The target, a bacterial TIGR02453 family protein: MAEQPYFHASLFQFLVDLRFNNDREWFQANKKRYESEVRDPMLRFIADVGPHLETVSKRFVADPRPRGGSLFRIHRDVRFSKDKSPYKTNVGAHFRHEVGRDVHAPGFYLHLEPGQVFIAGGVWHPSGSALTKIRDAIVENPKAWQQATSSPVFCAVASMGGDSLKRPPKGYEPDHPLIEELKRKDFIAHADFSEEQACAPDFMDVFTQTCQAFAPMAKFLTTALELPW

The starting design, an 86-residue minibinder: MSEDESFEEELLKNPLSHLMMQVDYKLDDLFPEEESDEYFMDISAYGAMLSLEDQRKVLKEILKSNPEEIRKIVKKIVKKLEEAAQ

In silico complex, binder last:
Amino acid sequence: MAEQPYFHASLFQFLVDLRFNNDREWFQANKKRYESEVRDPMLRFIADVGPHLETVSKRFVADPRPRGGSLFRIHRDVRFSKDKSPYKTNVGAHFRHEVGRDVHAPGFYLHLEPGQVFIAGGVWHPSGSALTKIRDAIVENPKAWQQATSSPVFCAVASMGGDSLKRPPKGYEPDHPLIEELKRKDFIAHADFSEEQACAPDFMDVFTQTCQAFAPMAKFLTTALELPW
Amino acid sequence: MSEDESFEEELLKNPLSHLMMQVDYKLDDLFPEEESDEYFMDISAYGAMLSLEDQRKVLKEILKSNPEEIRKIVKKIVKKLEEAAQ
Repeated sequence: MAEQPYFHASLFQFLVDLRFNNDREWFQANKKRYESEVRDPMLRFIADVGPHLETVSKRFVADPRPRGGSLFRIHRDVRFSKDKSPYKTNVGAHFRHEVGRDVHAPGFYLHLEPGQVFIAGGVWHPSGSALTKIRDAIVENPKAWQQATSSPVFCAVASMGGDSLKRPPKGYEPDHPLIEELKRKDFIAHADFSEEQACAPDFMDVFTQTCQAFAPMAKFLTTALELPW
Repeated sequence: MSEDESFEEELLKNPLSHLMMQVDYKLDDLFPEEESDEYFMDISAYGAMLSLEDQRKVLKEILKSNPEEIRKIVKKIVKKLEEAAQ
């Protein structure tokens, strides 16, 4: 039974307004709108999601602190972008594995952006050794990986995303049956939704069911990285 | 040799993204909201001016530093950003 919506159209409207007024002066003048219409709704979602994530695995963290928790800061990292505007036009929350702030650990992610709402899960930007462990696990257990990423349950809501190499990685057979999986730089499932779905009273259920659909893939990756599930 | 030169570049960027995430957490752990946000923006803007290896060196230095040392590093960063804007 859905209680009340977490997110409202005002969240998306603020992010649109920020897109057209992306500067420090405007943001500071409108910081109360950011807090009430964007940040606080996501913090409320984060505060409630923990028991739901436990139905997927007890190893993932939902930390509702306004800073230093699951909520990403609104400030943009401009190091690799042509767009040097200071603020993101999205709000995101990361539910990482309990190993803390180890960026090689799996996680789930909620992204709210005008015209782009998605839920993701997996391993974002694995390091060289973590990447090798995942690739070796795919080579050693190809059927388990295929079942996790190609099952009817997974494919009904999700697809694999992320970046890949143009050529086969060194140390792996170029004609391996799963060579396209071995070429991945990221191991991330994602599922797309509408703004209307994000604002629906049952979106917590949608989030939970989506993470459950990712779970065989996330478990494969967690096990490959020698972490508890 | 691989024709995919971007492979090595992408590997360098992956560690840099991880380092920046660690810096992000550290800034929030050590500084009040306004300072943490300003330092994050300054570090990011400065990093955009650097080679990938120099970014790595700066981020690692910040991660090894206490709050007083970080304030000094950021002060130097701000000076360099101001010089580049002229």

The site was largely made of loops and rich in arginine. Binder helix 1 ran from target L165 and K185, past H125 and V103, to R101, R67 and R73. Helix 2 lay along the target loop from R73 to R79 and reached R24, while helix 3 joined helix 1 around target F80. All structures and binding outcomes described here were computed, and none was measured.

The first variant, S36N/E38D, raised a flag for a large predicted loss of affinity. Binder N36 kept the serine's hydrogen bond to target R73 and also leaned against R67. The shorter D38 only grazed target R24, with which the glutamate had formed a salt bridge. The binder moved, and its D24 stopped resting against target R73. Neither mutation could be blamed individually, and the starting design remained the running best.

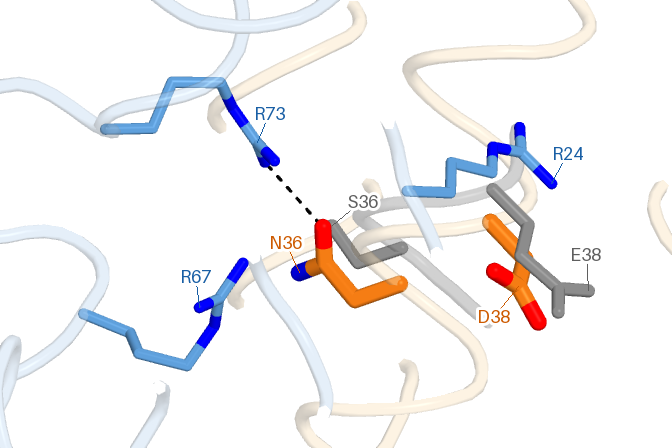
S36N/E38D beside target R24, R67 and R73, with old side chains in gray, new ones in orange and target residues in blue. Dashes in these pictures mark polar contacts in a single prediction; the discussion ignores those that don't recur across predictions.

According to the prediction, S17N/F31L made the binder better at holding the target. Binder S17 had rested against target W124, whereas the longer amide of N17 hydrogen-bonded to R79 as the binder settled into a different position. Binder residue 31, in a loop, had no stable target contact as either phenylalanine or leucine. The new hydrogen bond was a plausible contributor, but an indirect effect of the loop could not be excluded. Both mutations were carried forward.

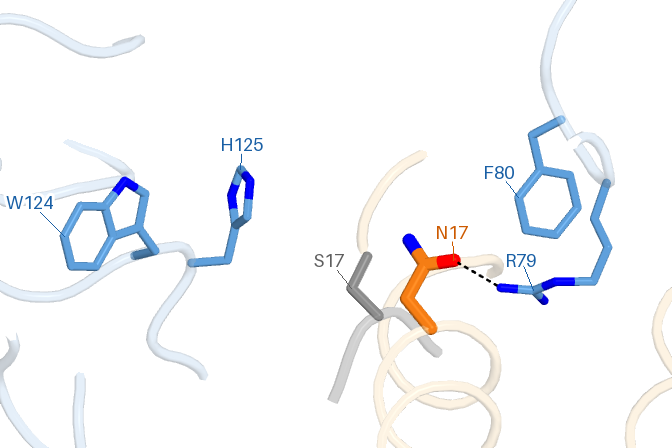
S17N with target R79, F80, W124 and H125.

Where F7S/D24G was made, predicted affinity slipped. The ring of binder F7 had lain against target L165 and K185, and serine scarcely reached the lysine. Glycine at binder position 24 gave up the aspartate's packing and salt bridge with target R73. Lost nonpolar contact, lost charge pairing or glycine's tendency to loosen a helix could each have contributed, and the variant was dropped.

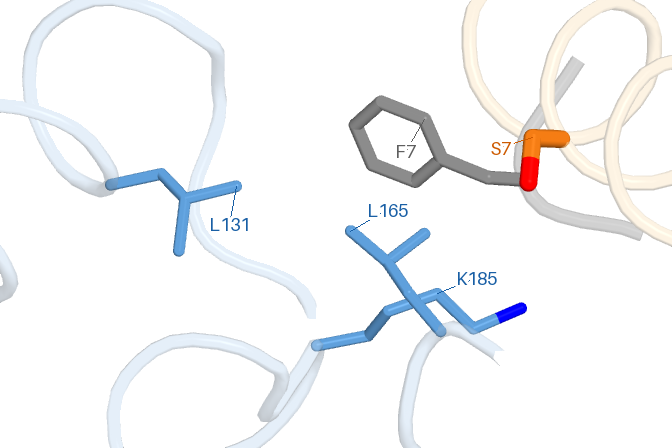
F7S with target L131, L165 and K185.

S6K/D24S was likely a wash for predicted binding. Binder K6 lost the serine's hydrogen bond to target K185, and S24 replaced the salt bridge to target R73 with a hydrogen bond. Elsewhere, binder N14 gained contact with target P126, and binder Y25 with target G68. The charge at position 24 thus seemed dispensable, suggesting that F7S/D24G had suffered from the missing ring or from the glycine itself. The running best was unchanged.

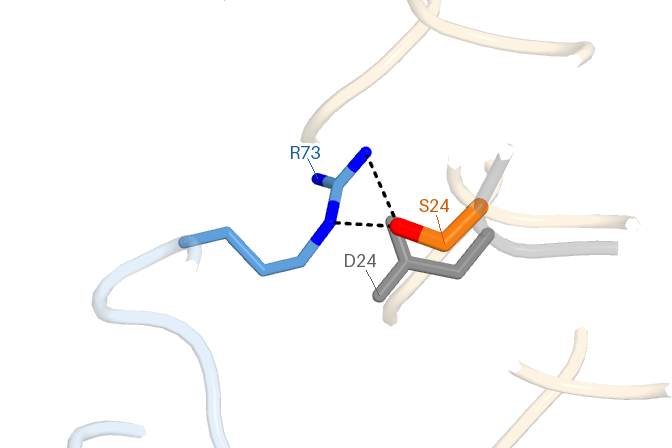
D24S beside target R73.

For this binder, D28L/D29E was computed to be binding-neutral. Binder L28 still lay against target R67 but could not form the aspartate's salt bridges to R67 and R73. Binder E29, despite keeping the charge, lost the pairing with target R101. These ion pairs may have been worth little, as often happens where water competes for charged groups. Neither mutation was kept.

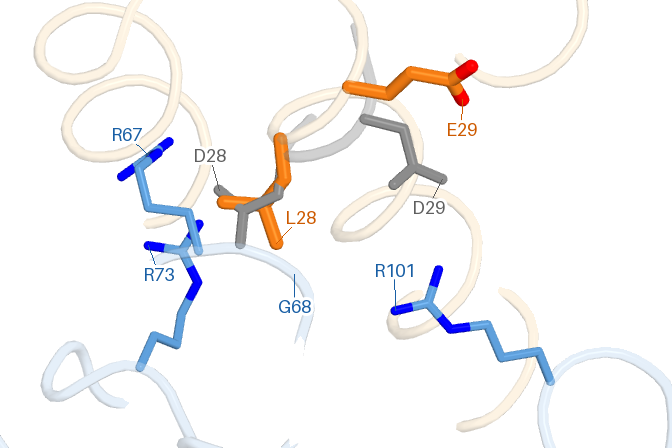
D28L/D29E with target R67, G68, R73 and R101.

D37Q/S44K appeared severely detrimental to modelled binding and was discarded. Binder D37 had paired with target R67 and R73 and rested on H75, while binder S44 had hydrogen-bonded to target D77 and the backbone of V78. The variant could not be placed reliably, so its contacts were unknown. Removing an acid and adding a long, positive side chain plausibly suited this arginine-rich loop poorly, though the share of each mutation was unresolved.

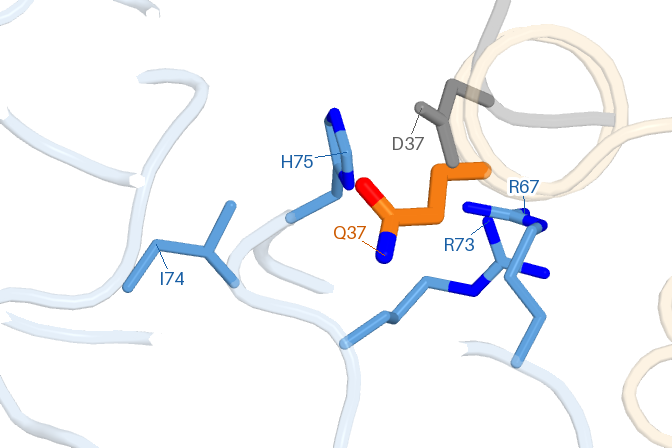
D37Q laid onto the earlier design's pose, with target R67, R73, I74 and H75.

E10Y drew a flag for a predicted loss of affinity. Binder E10 had sat near the like charge of target D163, whereas Y10 lay against target D77 and hydrogen-bonded to it in a rearranged complex. Binder L11 and M21 picked up target V103, but binder F7 left target L165, and binder K13 and L16 left target F80. The new contacts apparently did not repay those given up, and E10 stayed.

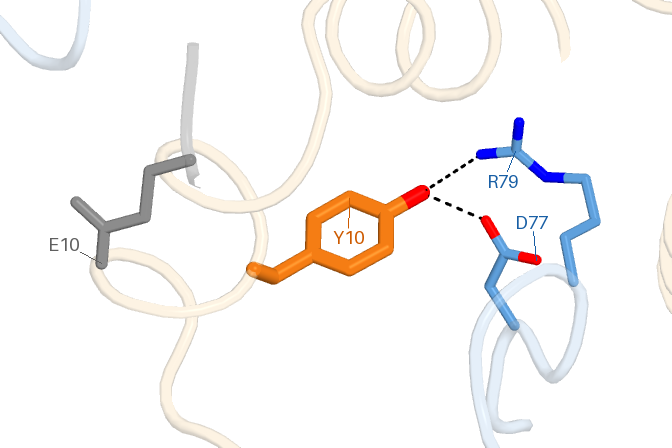
E10Y with target D77 and R79, the old binder laid onto the new pose.

According to the prediction, D42L left the binder no better or worse at holding the target. Binder D42 had formed a salt bridge with target R24, and leucine found no lasting partner. Binder N14 and Y25 gained contacts with target P126 and G68 respectively, while binder D24 eased away from target R73. The salt bridge seemed either minor or readily offset. The mutation was not adopted.

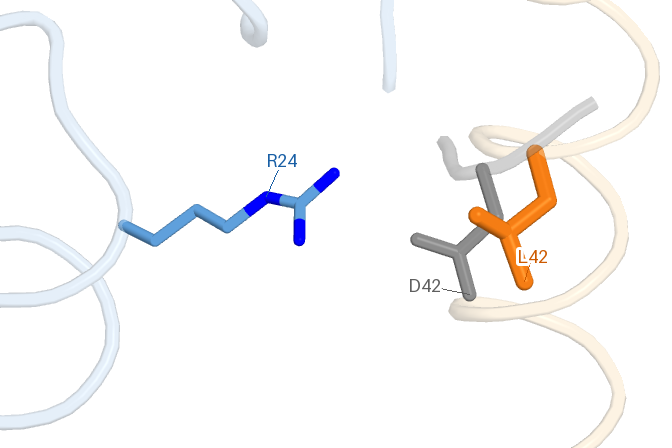
D42L beside target R24.

With S6F, computed affinity was preserved. The hydrogen bond from binder S6 to target K185 disappeared, and the phenylalanine made no consistent contact in its place. Together with the earlier lysine at this position, that suggested the hydrogen bond contributed little. The running best kept its serine.

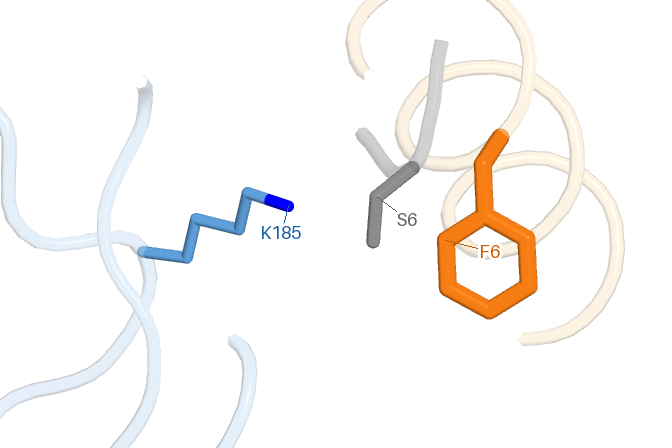
S6F beside target K185.

L16R was likely a setback for predicted binding. Arginine still lay against target F80, as leucine had, but the binder was displaced. Its F7 lost target L165 and its K13 lost target F80, while its M1 reached target F118 and H190 and its E10 paired with target K88. A charged side chain may have fitted the nonpolar patch around F80 less well, and the lost contacts echoed those of E10Y. L16 was retained.

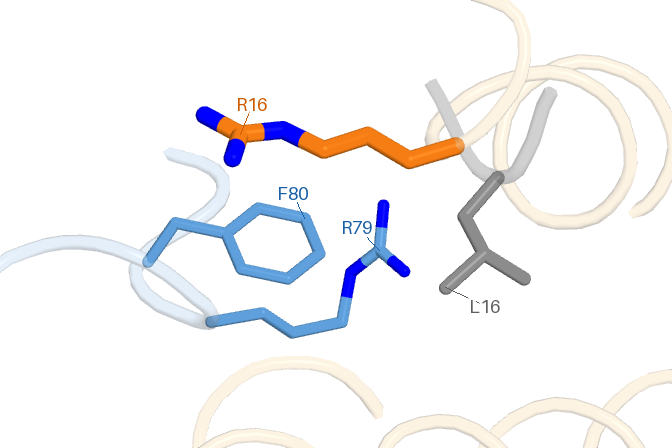
L16R with target R79 and F80.

For this binder, P15E was predicted to help binding. Neither residue made a stable target contact, but the start of helix 1 engaged more fully: binder E3 met target L165 and hydrogen-bonded to the backbone of R167, and binder D4 formed a salt bridge with target K170. Binder D42 lost its pairing with target R24. Binder E10 also left target D163, although that had happened in variants that gained nothing. Proline lacks the backbone NH that a helix uses for hydrogen bonding, so its removal may have let helix 1 lie more favorably. This variant became the running best.

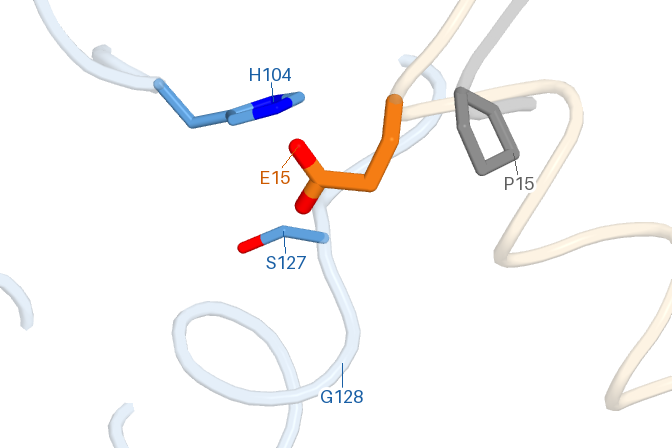
P15E with target H104, S127 and G128.

N17I appeared inconsequential for modelled binding. Isoleucine lost the hydrogen bond to target R79, kept contact with F80 and added W124 and H125. The backbone of binder L16 now bonded to R79, and binder N14 and H18 bonded to H125, but H18 lost target V103 and binder M21 lost target R96 and R101. It looked like an even exchange, implying that position 17 did not have to be polar. N17 stayed.

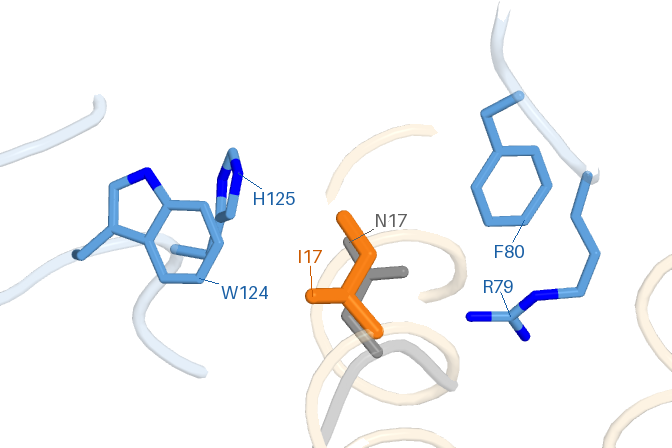
N17I among target R79, F80, W124 and H125.

E38K was flagged as a possible no-op for predicted affinity. The charge reversal removed the salt bridge from binder E38 to target R24 and left the lysine without a regular partner, while the backbone of binder D28 gained a hydrogen bond to target R67. In hindsight, losing the R24 pairing was an unlikely sole cause of the large drop with S36N/E38D. Binder N36, or aspartate's weaker helix preference, became more plausible, though the surrounding sequence had changed since then. E38K was not kept.

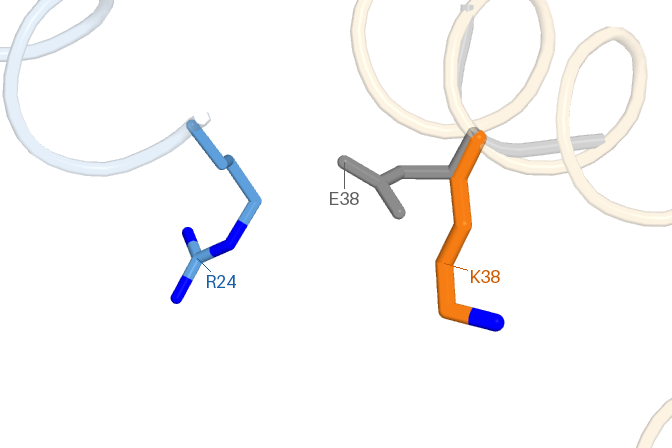
E38K beside target R24.

Where D29F was made, predicted affinity held steady. Phenylalanine gave up the salt bridge to target R101 and did not settle against the target. Hydrogen bonds appeared from binder H18 to the backbone of target R101 and from the backbone of binder D28 to target R67, while binder Y25 lost its packing with target R96. As in the variant with D29E, the ion pair seemed optional. The running best stood.

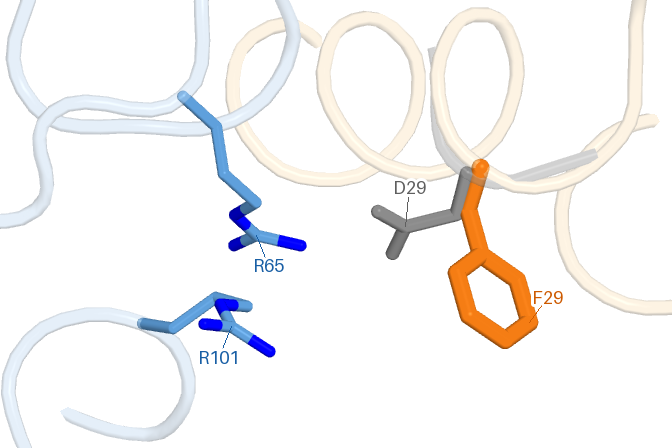
D29F with target R65 and R101.

L11I/L27R was likely a step backward in computed binding. Binder I11 touched target G128 just as leucine had. Binder L27 had only brushed target R73, and R27 put a positive charge beside it. Binder S36 lost its hydrogen bond to that arginine, although binder D29 gained target R65 and binder F40 gained target R76. Repulsion at R73 was the more natural explanation, but L27R was not tested alone. Both mutations were dropped.

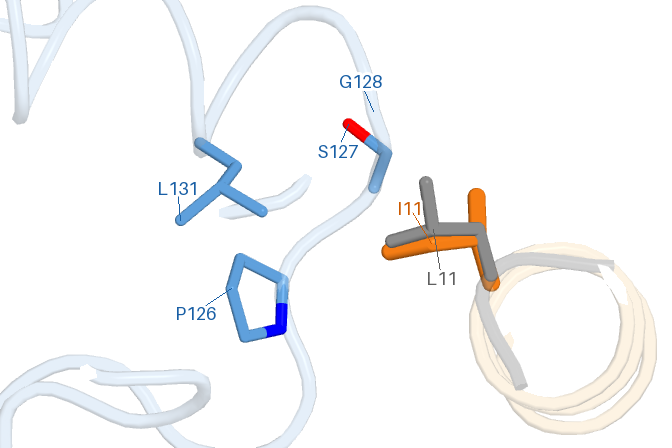
L11I with target P126, S127, G128 and L131.

For this binder, Y25W/Q55V hindered predicted binding. Binder W25 covered target G68, R96 and R101 as tyrosine had, but lacked its hydrogen bond to R96. Binder Q55 had hydrogen-bonded to target R79 and rested on F80, whereas the short valine hardly reached R79. Binder N17, M21 and D28 also lost packing with target F80, R101 and G68 respectively. Either missing polar group could have mattered, as could the looser fit, and the variant was set aside.

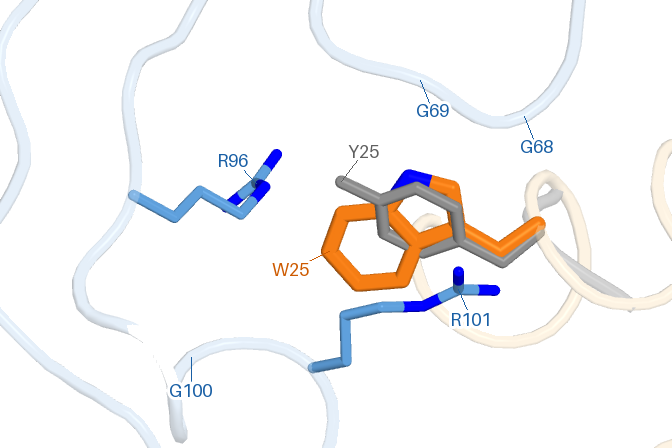
Y25W with target G68, G69, R96, G100 and R101.

H18F/S44T appeared to make little difference to modelled binding. Binder F18 stayed against target V103 and H104 and touched D102, without the histidine's hydrogen bond to that residue's backbone. Binder T44 exchanged hydrogen bonds to target D77 and V78 for packing against D77 and R79. Similarly sized side chains may have made up in fit what they lost in bonding, so the S44 hydrogen bonds alone probably did not explain the D37Q/S44K result. Neither mutation was carried forward.

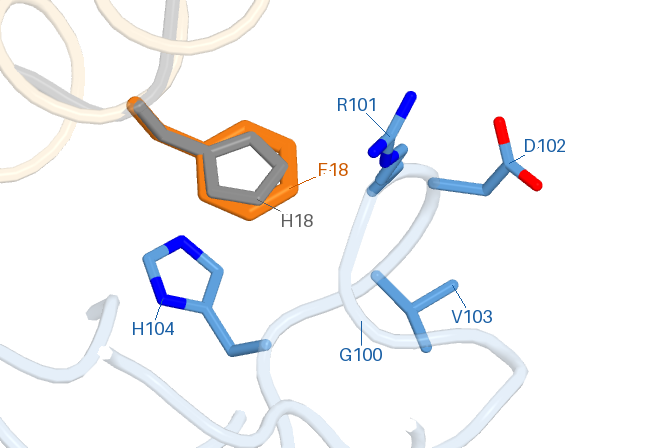
H18F with target R101, D102, V103 and H104.

According to the prediction, F40Y neither tightened nor loosened the binder's hold. Both rings lay against target R73, H75 and D77, and the added hydroxyl found no hydrogen-bonding partner on the target. The backbone of binder D28 gained a hydrogen bond to target R67, without evident benefit. The ring presumably did the same work in either form, and F40 was retained.

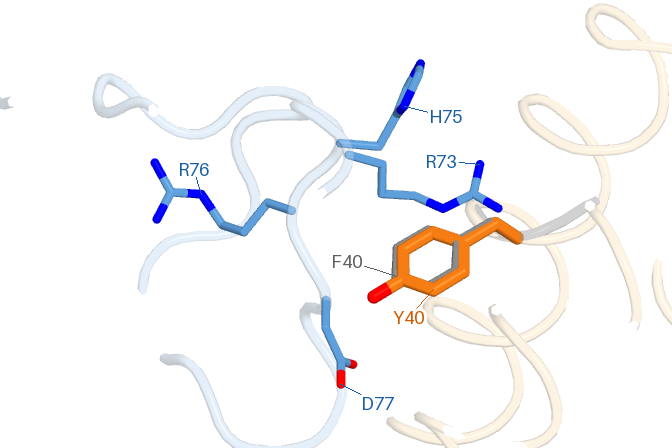
F40Y with target R73, H75, R76 and D77.

The best design overall carried P15E/S17N/F31L and was predicted to bind far better than the start, with a confidently modelled interface.

Its sequence was: MSEDESFEEELLKNELNHLMMQVDYKLDDLLPEEESDEYFMDISAYGAMLSLEDQRKVLKEILKSNPEEIRKIVKKIVKKLEEAAQ

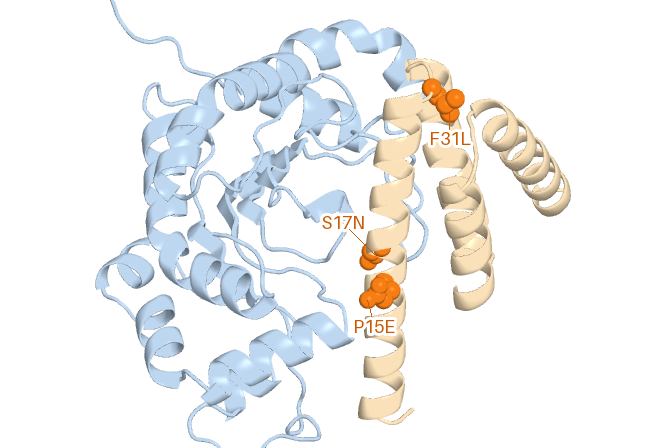
The whole final complex, with the target in pale blue, the binder in pale orange and the side chains of P15E/S17N/F31L as orange spheres.

The predictions favored a binder that engaged the target along the length of helix 1, with glutamate rather than proline at position 15, the only mutation to help on its own. They favored a large nonpolar side chain at binder position 7 against target L165, and leucine rather than arginine at 16, surrounding target F80 together with binder K13, L52 and Q55. Asparagine and isoleucine served about equally at position 17, where asparagine's gain had come jointly with F31L. Binder Y25 and Q55, hydrogen-bonded to target R96 and R79 respectively, were preferred as a pair. Facing the target loop from R73 to R79, the favored helix 2 had serine at 36, an acid at 37, an aromatic ring at 40 and a small hydroxyl-bearing residue at 44, although 36, 37 and 44 were changed only in double mutations and only rings were tried at 40.

Despite the target's many arginines, the predictions tolerated losing the salt bridges of binder positions 24, 28, 29, 38 and 42 in various variants, and were similarly indifferent to the changes at 6 and 18. They disfavored the variants that put positive charge at binder position 16, 27 or 44, the removal of side-chain bulk at 7 and 24 together, and tyrosine at 10, which, like arginine at 16, came with lost contacts between helix 1 and target L165 and F80.